# Designing a minibinder against Mini-ribonuclease 3

A tyrosine lies among the leucines and isoleucines on one face of Mini-ribonuclease 3 from Bacillota, offering a binder both an aromatic ring and hydrogen-bonding groups. A 93-residue helical minibinder is modelled against this face. Every structure and outcome here is computed, and none is measured.

Target sequence: MLREYPAVVLAYIGDAVFELLVRTHIVTAGPRKVSDIHHDTVELVKAQTQAQLTRQLYHELSEAEQDIVRRGRNAKSTPPRHADPEDYQLSTGFEALLGYLYLKGDEERLLYLVNQALSEF

Starting binder: DEDREEIQRAFLRTFREFIIEALREIFETDDDDDDDEKAVEKLKQALKAMKKAARIAFVEIAGSSPRKKAKKLKKMLKEARKEWRAKRRKRKQ

Structure prediction before any mutation:
């Protein structure tokens, strides 16, 4: 059922989920100016950053989770971007994984992976 | 950290119901393969609206402590959920 959704659909969901969690991380770190919140969010949600996070977490992913990431990497291209193609593909895999975990209702796994990824920031 | 995760869970739980409902509406379309692109676009628009609403909420609480952020956000999300459910009932009439 959840595995039958196109990986692109999962990735669009994961994109929104990640942004919400990133913004929460930023605003709970302390008082912030609105402009700083926006700037820091953009830096964390861009494809280059998401690809870096995925590479760091990959060894912690189960086989099923790695499969979702691979499906997202191999999904049909969206319109061209300025981002490195490899980074873009991997970021789509990351977002597909987050969308999958979100729809599955696995809050604990989702928050673990995301908060682990953001611990450096 | 405990306050952070509480806020994160509140966001996740508030929007999950709406996203699942949107996906079900997309899947229950009787139409052919052309609807996949149309369905994805409708989903993108819904997610864009949710992200915009979240950005506005975070701006309003940016100067507050983490505990006040959590409390205020829960209240705002509860009201948004209530409004969304009311709009859904009108559409089904």

The tyrosine is target Y102. All substitutions are in the binder, and each mutant is built on and compared with the current lead, initially the starting design.

## 1. L12E

Binder L12, in helix 1, nestles against target L21, Y102, L110 and L111. The L12E mutation severely compromises predicted affinity. No reliable bound arrangement emerges, probably because a carboxylate is costly to bury in this hydrophobic pocket.

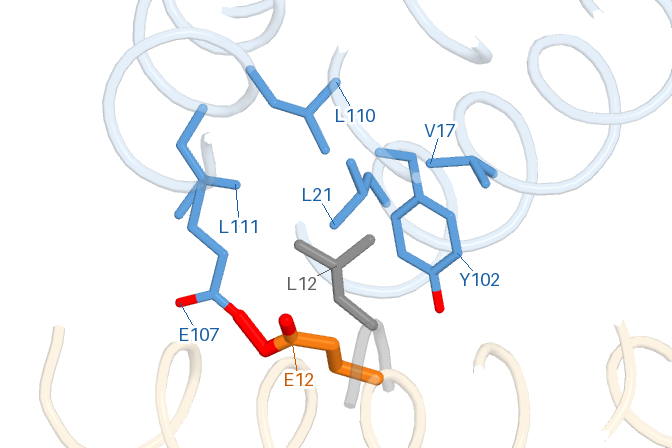
L12E beside target L21, Y102, L110 and L111, with the old side chain gray, the new one orange and target residues blue. Only one of the repeated predictions is pictured each time, with dashes for its possible hydrogen bonds; the text follows the consensus of the predictions, so the two can differ.

## 2. R16H

Binder R16 rests on target Y102 and hydrogen-bonds to the backbone of Y102 and L103. The thing to know about R16H is that it leaves the predicted interaction about the same. Histidine loses the L103 bond but keeps the Y102 contacts, which may be the ones that matter. The current lead stays.

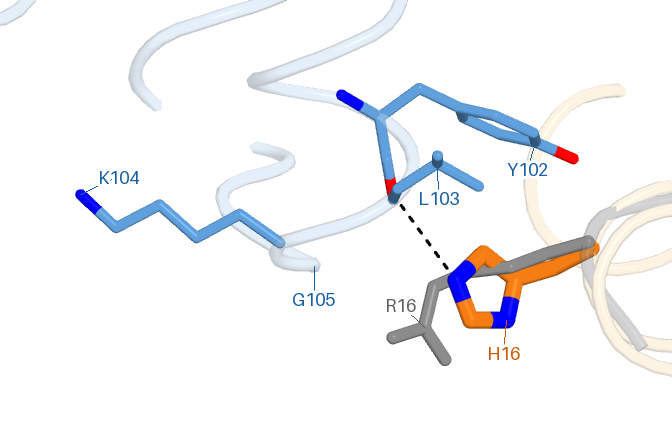
R16H with target Y102 and L103.

## 3. R13K+L23F+L43W+K44I

Binder R13 forms a salt bridge with target E107, and L23 touches target Y5, I13 and L103. In helix 2, L43 meets target I13 and K44 meets target Y12. The model says these substitutions greatly weaken the interface. It finds no convincing placement; two new aromatic rings may crowd target I13, though no single substitution can be blamed.

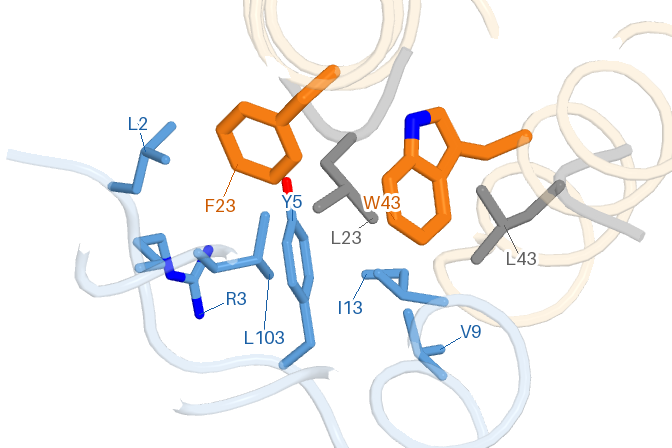
L23F and L43W near target Y5, V9, I13 and L103.

## 4. R13K

Here only binder R13, the partner of target E107, changes. The mutation spares predicted affinity and is not kept. Lysine scarcely reaches E107, so this salt bridge seems dispensable, and R13K alone does not account for mutant 3.

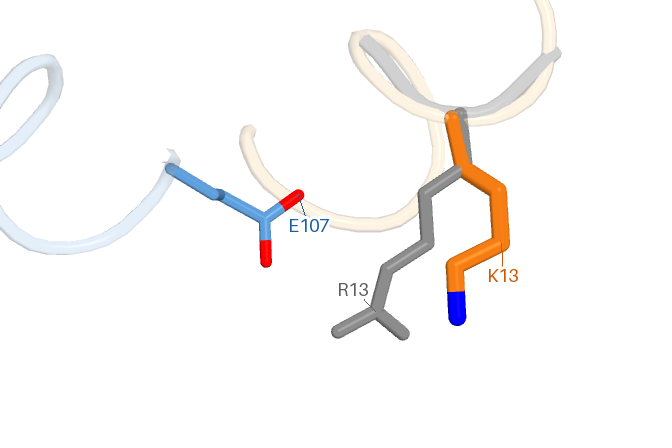
R13K with target E107.

## 5. R4S+E5D+L12E+R55Q

Binder R4 touches target H25 and T28, E5 grazes target N115, L12 fills its pocket, and R55 pairs with target E19. This combination is predicted to weaken the interaction drastically. There is no trustworthy complex to inspect. L12E does as much alone, so we learn little about the other substitutions.

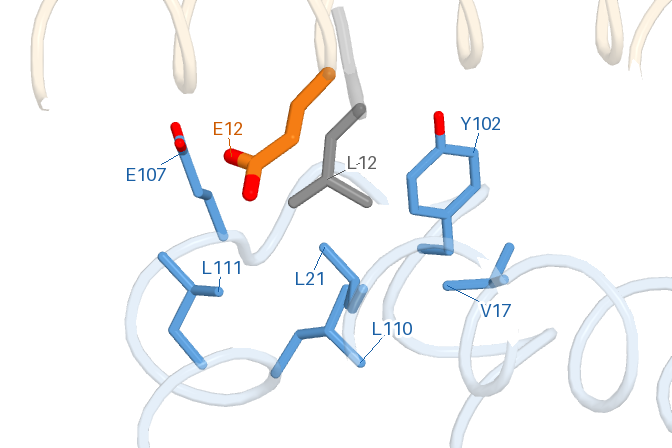
L12E among target L21, Y102, L110 and L111.

## 6. Q8Y

Binder Q8 lies against target L21, T24 and L111 and hydrogen-bonds to N115. The model says Q8Y leaves the interface about as strong. Tyrosine keeps the packing without the bond, suggesting that covering this patch is enough. The current lead is unchanged.

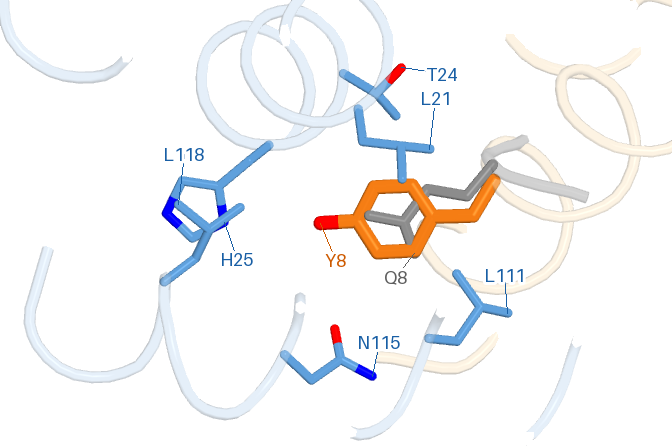
Q8Y with target L21, T24, L111 and N115.

## 7. I7L+R16D+I19V+F58Y

Binder I7 touches target T24, R16 holds target Y102 and L103, I19 contacts target I13 and Y102, and F58 covers target R23, T24 and V27. These mutations compromise predicted affinity.

Binder Y58 adds a hydrogen bond to target T24 and V19 keeps its partners, but L7 loses its packing. D16 still bonds to target Y102, though no longer to the backbone of Y102 or L103. Binder L12 also loses its backbone bond to Y102. A looser hold on this region is a plausible cause, but no substitution is isolated.

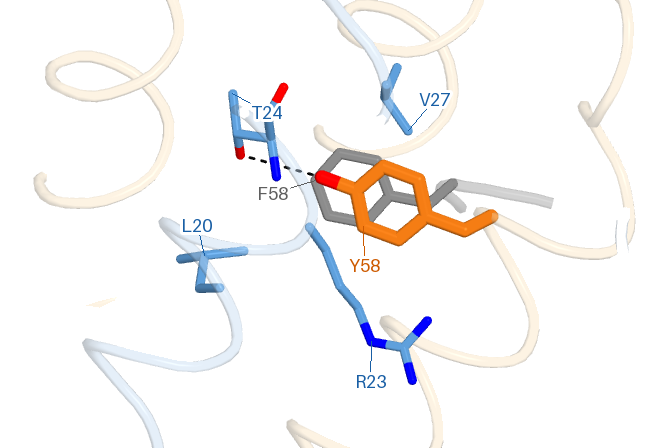
F58Y with target R23, T24 and V27.

## 8. Q8M

Binder Q8, which spans target L21, T24, L111 and N115, now becomes methionine. What to know about Q8M is that it leaves the modelled interaction essentially alone. Methionine adds contact with target H25 and gives up the N115 bond, perhaps an even trade. It is not adopted here.

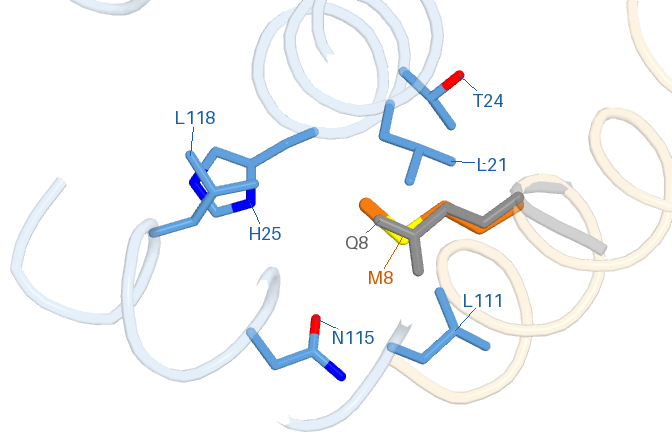
Q8M with target L21, T24, H25 and L111.

## 9. R4N+L47V

Binder R4 touches target H25 and hydrogen-bonds to T28, while L47 sits on target Y12, I13 and A16. The model says the pair leaves interface strength intact. N4 retains only packing on T28, and V47 only on Y12. Binder F15 gains target A16 and V17, which may compensate. The current lead stays.

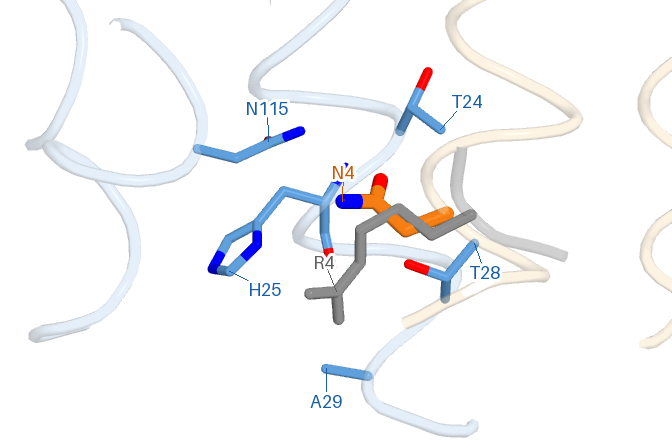
R4N near target H25 and T28.

## 10. L43F

Binder L43 leans on target I13. The L43F mutation boosts predicted affinity and becomes the current lead.

Phenylalanine reaches both target V9 and I13, binder V40 picks up V9, and binder F15 gains target A16 and Y102. Better hydrophobic filling apparently outweighs losses that include the salt bridge from binder K51 to target E19. The tryptophan in mutant 3 may be too large, but it is never tested alone.

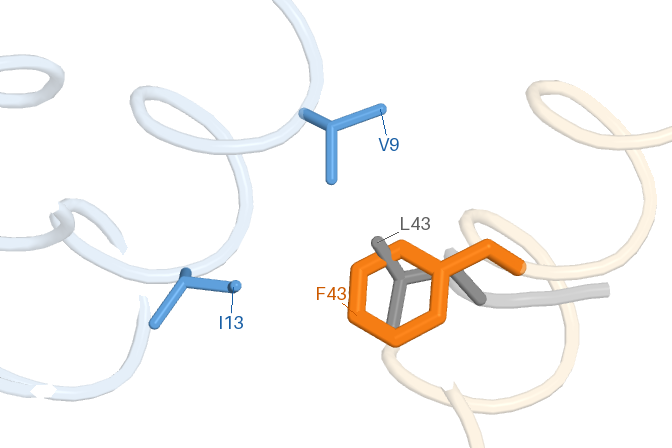
L43F with target V9 and I13.

## 11. Q8M+A10I+F11L+I19V

In the current lead, binder Q8 covers target L21, T24 and L111, A10 has no lasting contact, F11 only brushes target T24, and I19 touches target I13. Together these substitutions strengthen the predicted interaction, and all are carried forward.

M8 adds target H25 and V19 keeps I13, while I10 stays clear of the target and L11 makes only glancing contacts. Q8M alone was neutral on the earlier lead, and the contacts do not clearly explain this gain.

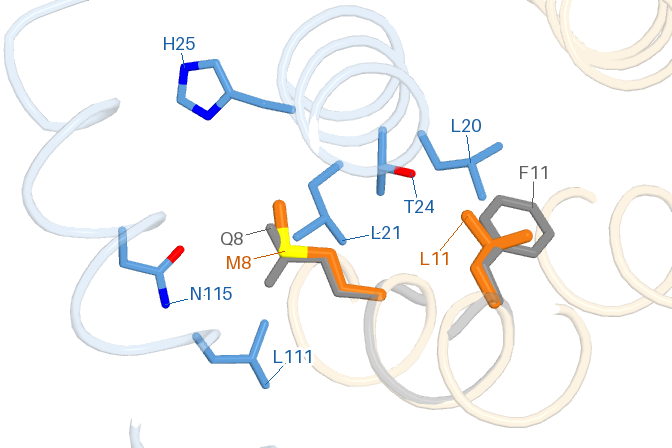
Q8M and F11L near target L20, L21, T24, H25 and L111.

## 12. F15N+R55S

Binder F15 lies across target A16, V17, L20 and Y102, and R55 forms a salt bridge with target E19. The model says this pair sharply weakens the interface.

Both new side chains hardly reach the target, and the binder shifts, losing helix 2 contacts with target V9 and Y12. Removing a central ring and a salt bridge probably unseats it, though their shares cannot be separated.

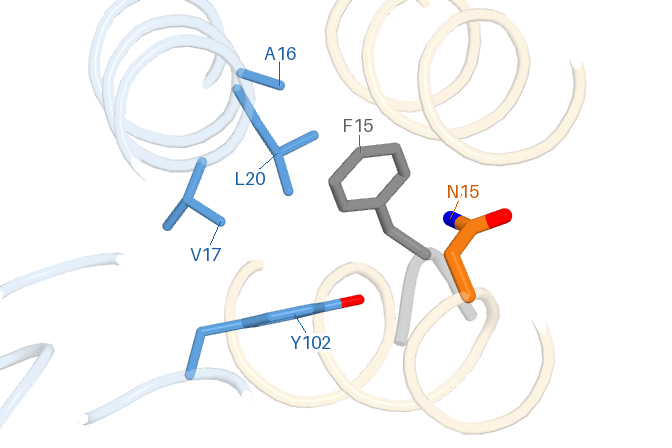
F15N with target A16, V17, L20 and Y102.

## 13. E28R+R55H

Binder E28, in a loop, skims target Y5, while R55 pairs with target E19 and lies against R23. These mutations lower predicted affinity. R28 makes no stable contact, and H55 hydrogen-bonds to R23 but loses E19. That missing salt bridge may be the cost, although the charge reversal at binder position 28 could contribute.

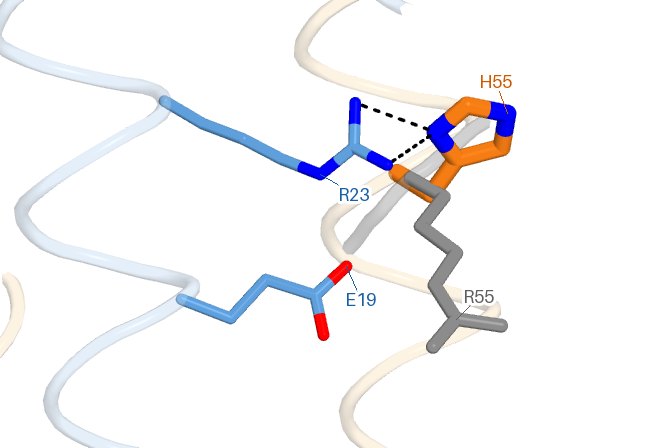
R55H with target E19 and R23.

## 14. I7S+L47I

Binder I7 touches target T24, and L47 now rests on target Y12 and I13. The point about this pair is that it strengthens the predicted interaction, making it the current lead.

I47 trades target I13 for A16, and binder L23 gains I13. S7 withdraws to faint contact, while binder R4 moves its hydrogen bonding from target T28 to H25 and N115. Either adjustment could be responsible.

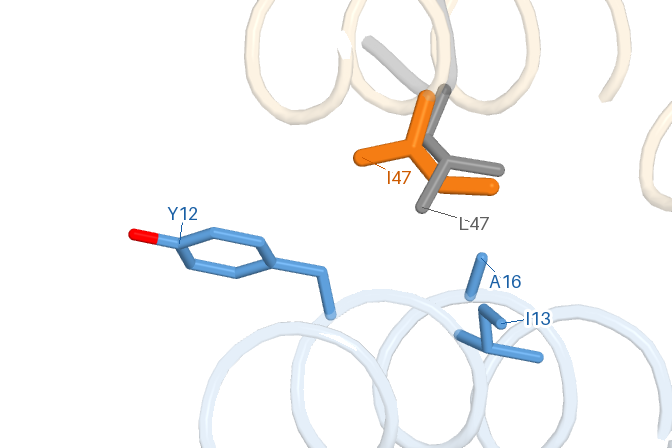
L47I with target Y12, I13 and A16.

## 15. L73V

Binder L73, in helix 3, only grazes target L20. The model says L73V weakens the interface. Valine has no steady target contact, and binder R4 loses its bond to target N115. These small changes explain little; valine, shorter and less helix-friendly, may support the binder's own fold less well.

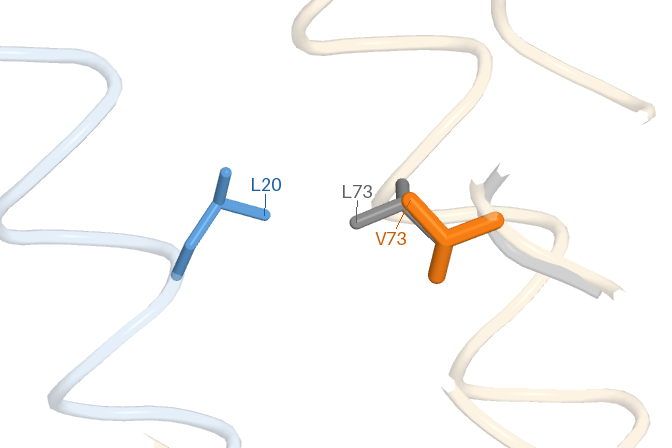
L73V with target L20.

## 16. L12H+I20K+F27Y+K51D

Binder L12 occupies its pocket, I20 brushes target L103, F27 covers target Y5 and V9, and K51 pairs with target D15. The mutations severely compromise predicted affinity. No dependable complex is found. A polar residue in the pocket and an aspartate facing target D15 are both reasonable suspects.

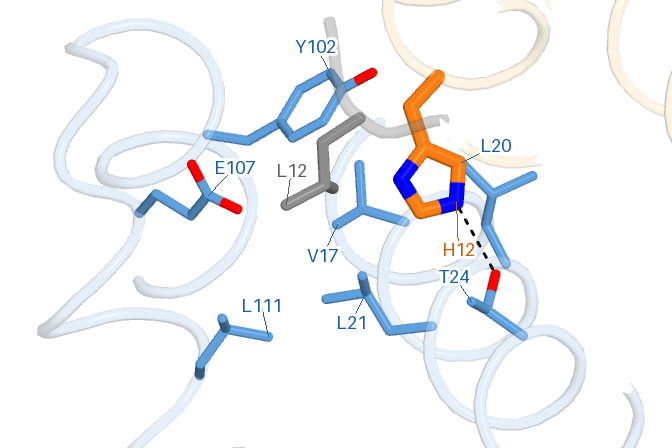
L12H among target L21, Y102 and L111.

## 17. K44R+A54M

Binder K44 lies on target Y12, and A54 is just within reach of target L20. The pair is expected to weaken the interaction. R44 keeps Y12 and M54 gains L20, but binder F15 loses L20 and binder R4 swaps its bonds to target H25 and N115 for T28. Methionine may displace a better contact, though it is not tested alone.

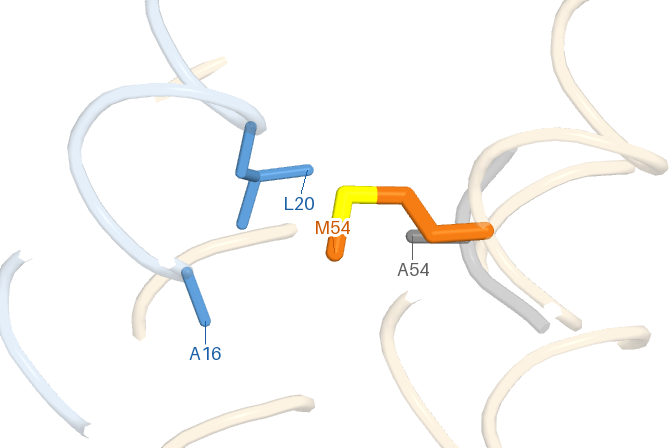
A54M with target A16 and L20.

## What the target wants

The best design is mutant 14, which carries I7S+Q8M+A10I+F11L+I19V+L43F+L47I and is predicted to bind far better than the start, with a confidently modelled interface.

Final binder: DEDREESMRILLRTFREFVIEALREIFETDDDDDDDEKAVEKFKQAIKAMKKAARIAFVEIAGSSPRKKAKKLKKMLKEARKEWRAKRRKRKQ

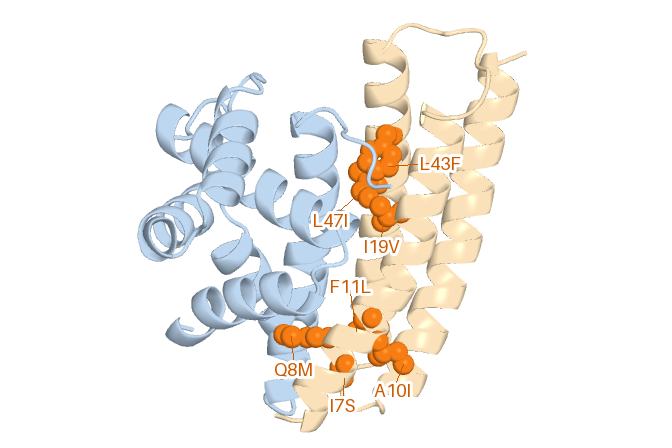
The final complex, with the target pale blue, the binder pale orange and side chains that differ from the start as orange spheres.

The predictions favor a hydrophobic center on binder helix 1: leucine at 12 in the pocket of target L21, Y102, L110 and L111, with phenylalanine at 15 over target A16, V17 and L20. On helix 2, they favor phenylalanine at 43 against target V9 and I13, the only gain traced to one substitution. Isoleucine at 47 suits target Y12 and A16, and F58 covers the surface around target T24.

At the edges, they favor keeping binder K51 and R55 positive, opposite target D15 and E19, although neither is changed alone. Binder position 16 hydrogen-bonds to target Y102 with either arginine or histidine, position 13 accepts lysine, and position 8 accepts glutamine, tyrosine or methionine.

They argue against glutamate at binder position 12 and valine at 73 and, less certainly, against other polar residues at 12 or 15 and added bulk at 54.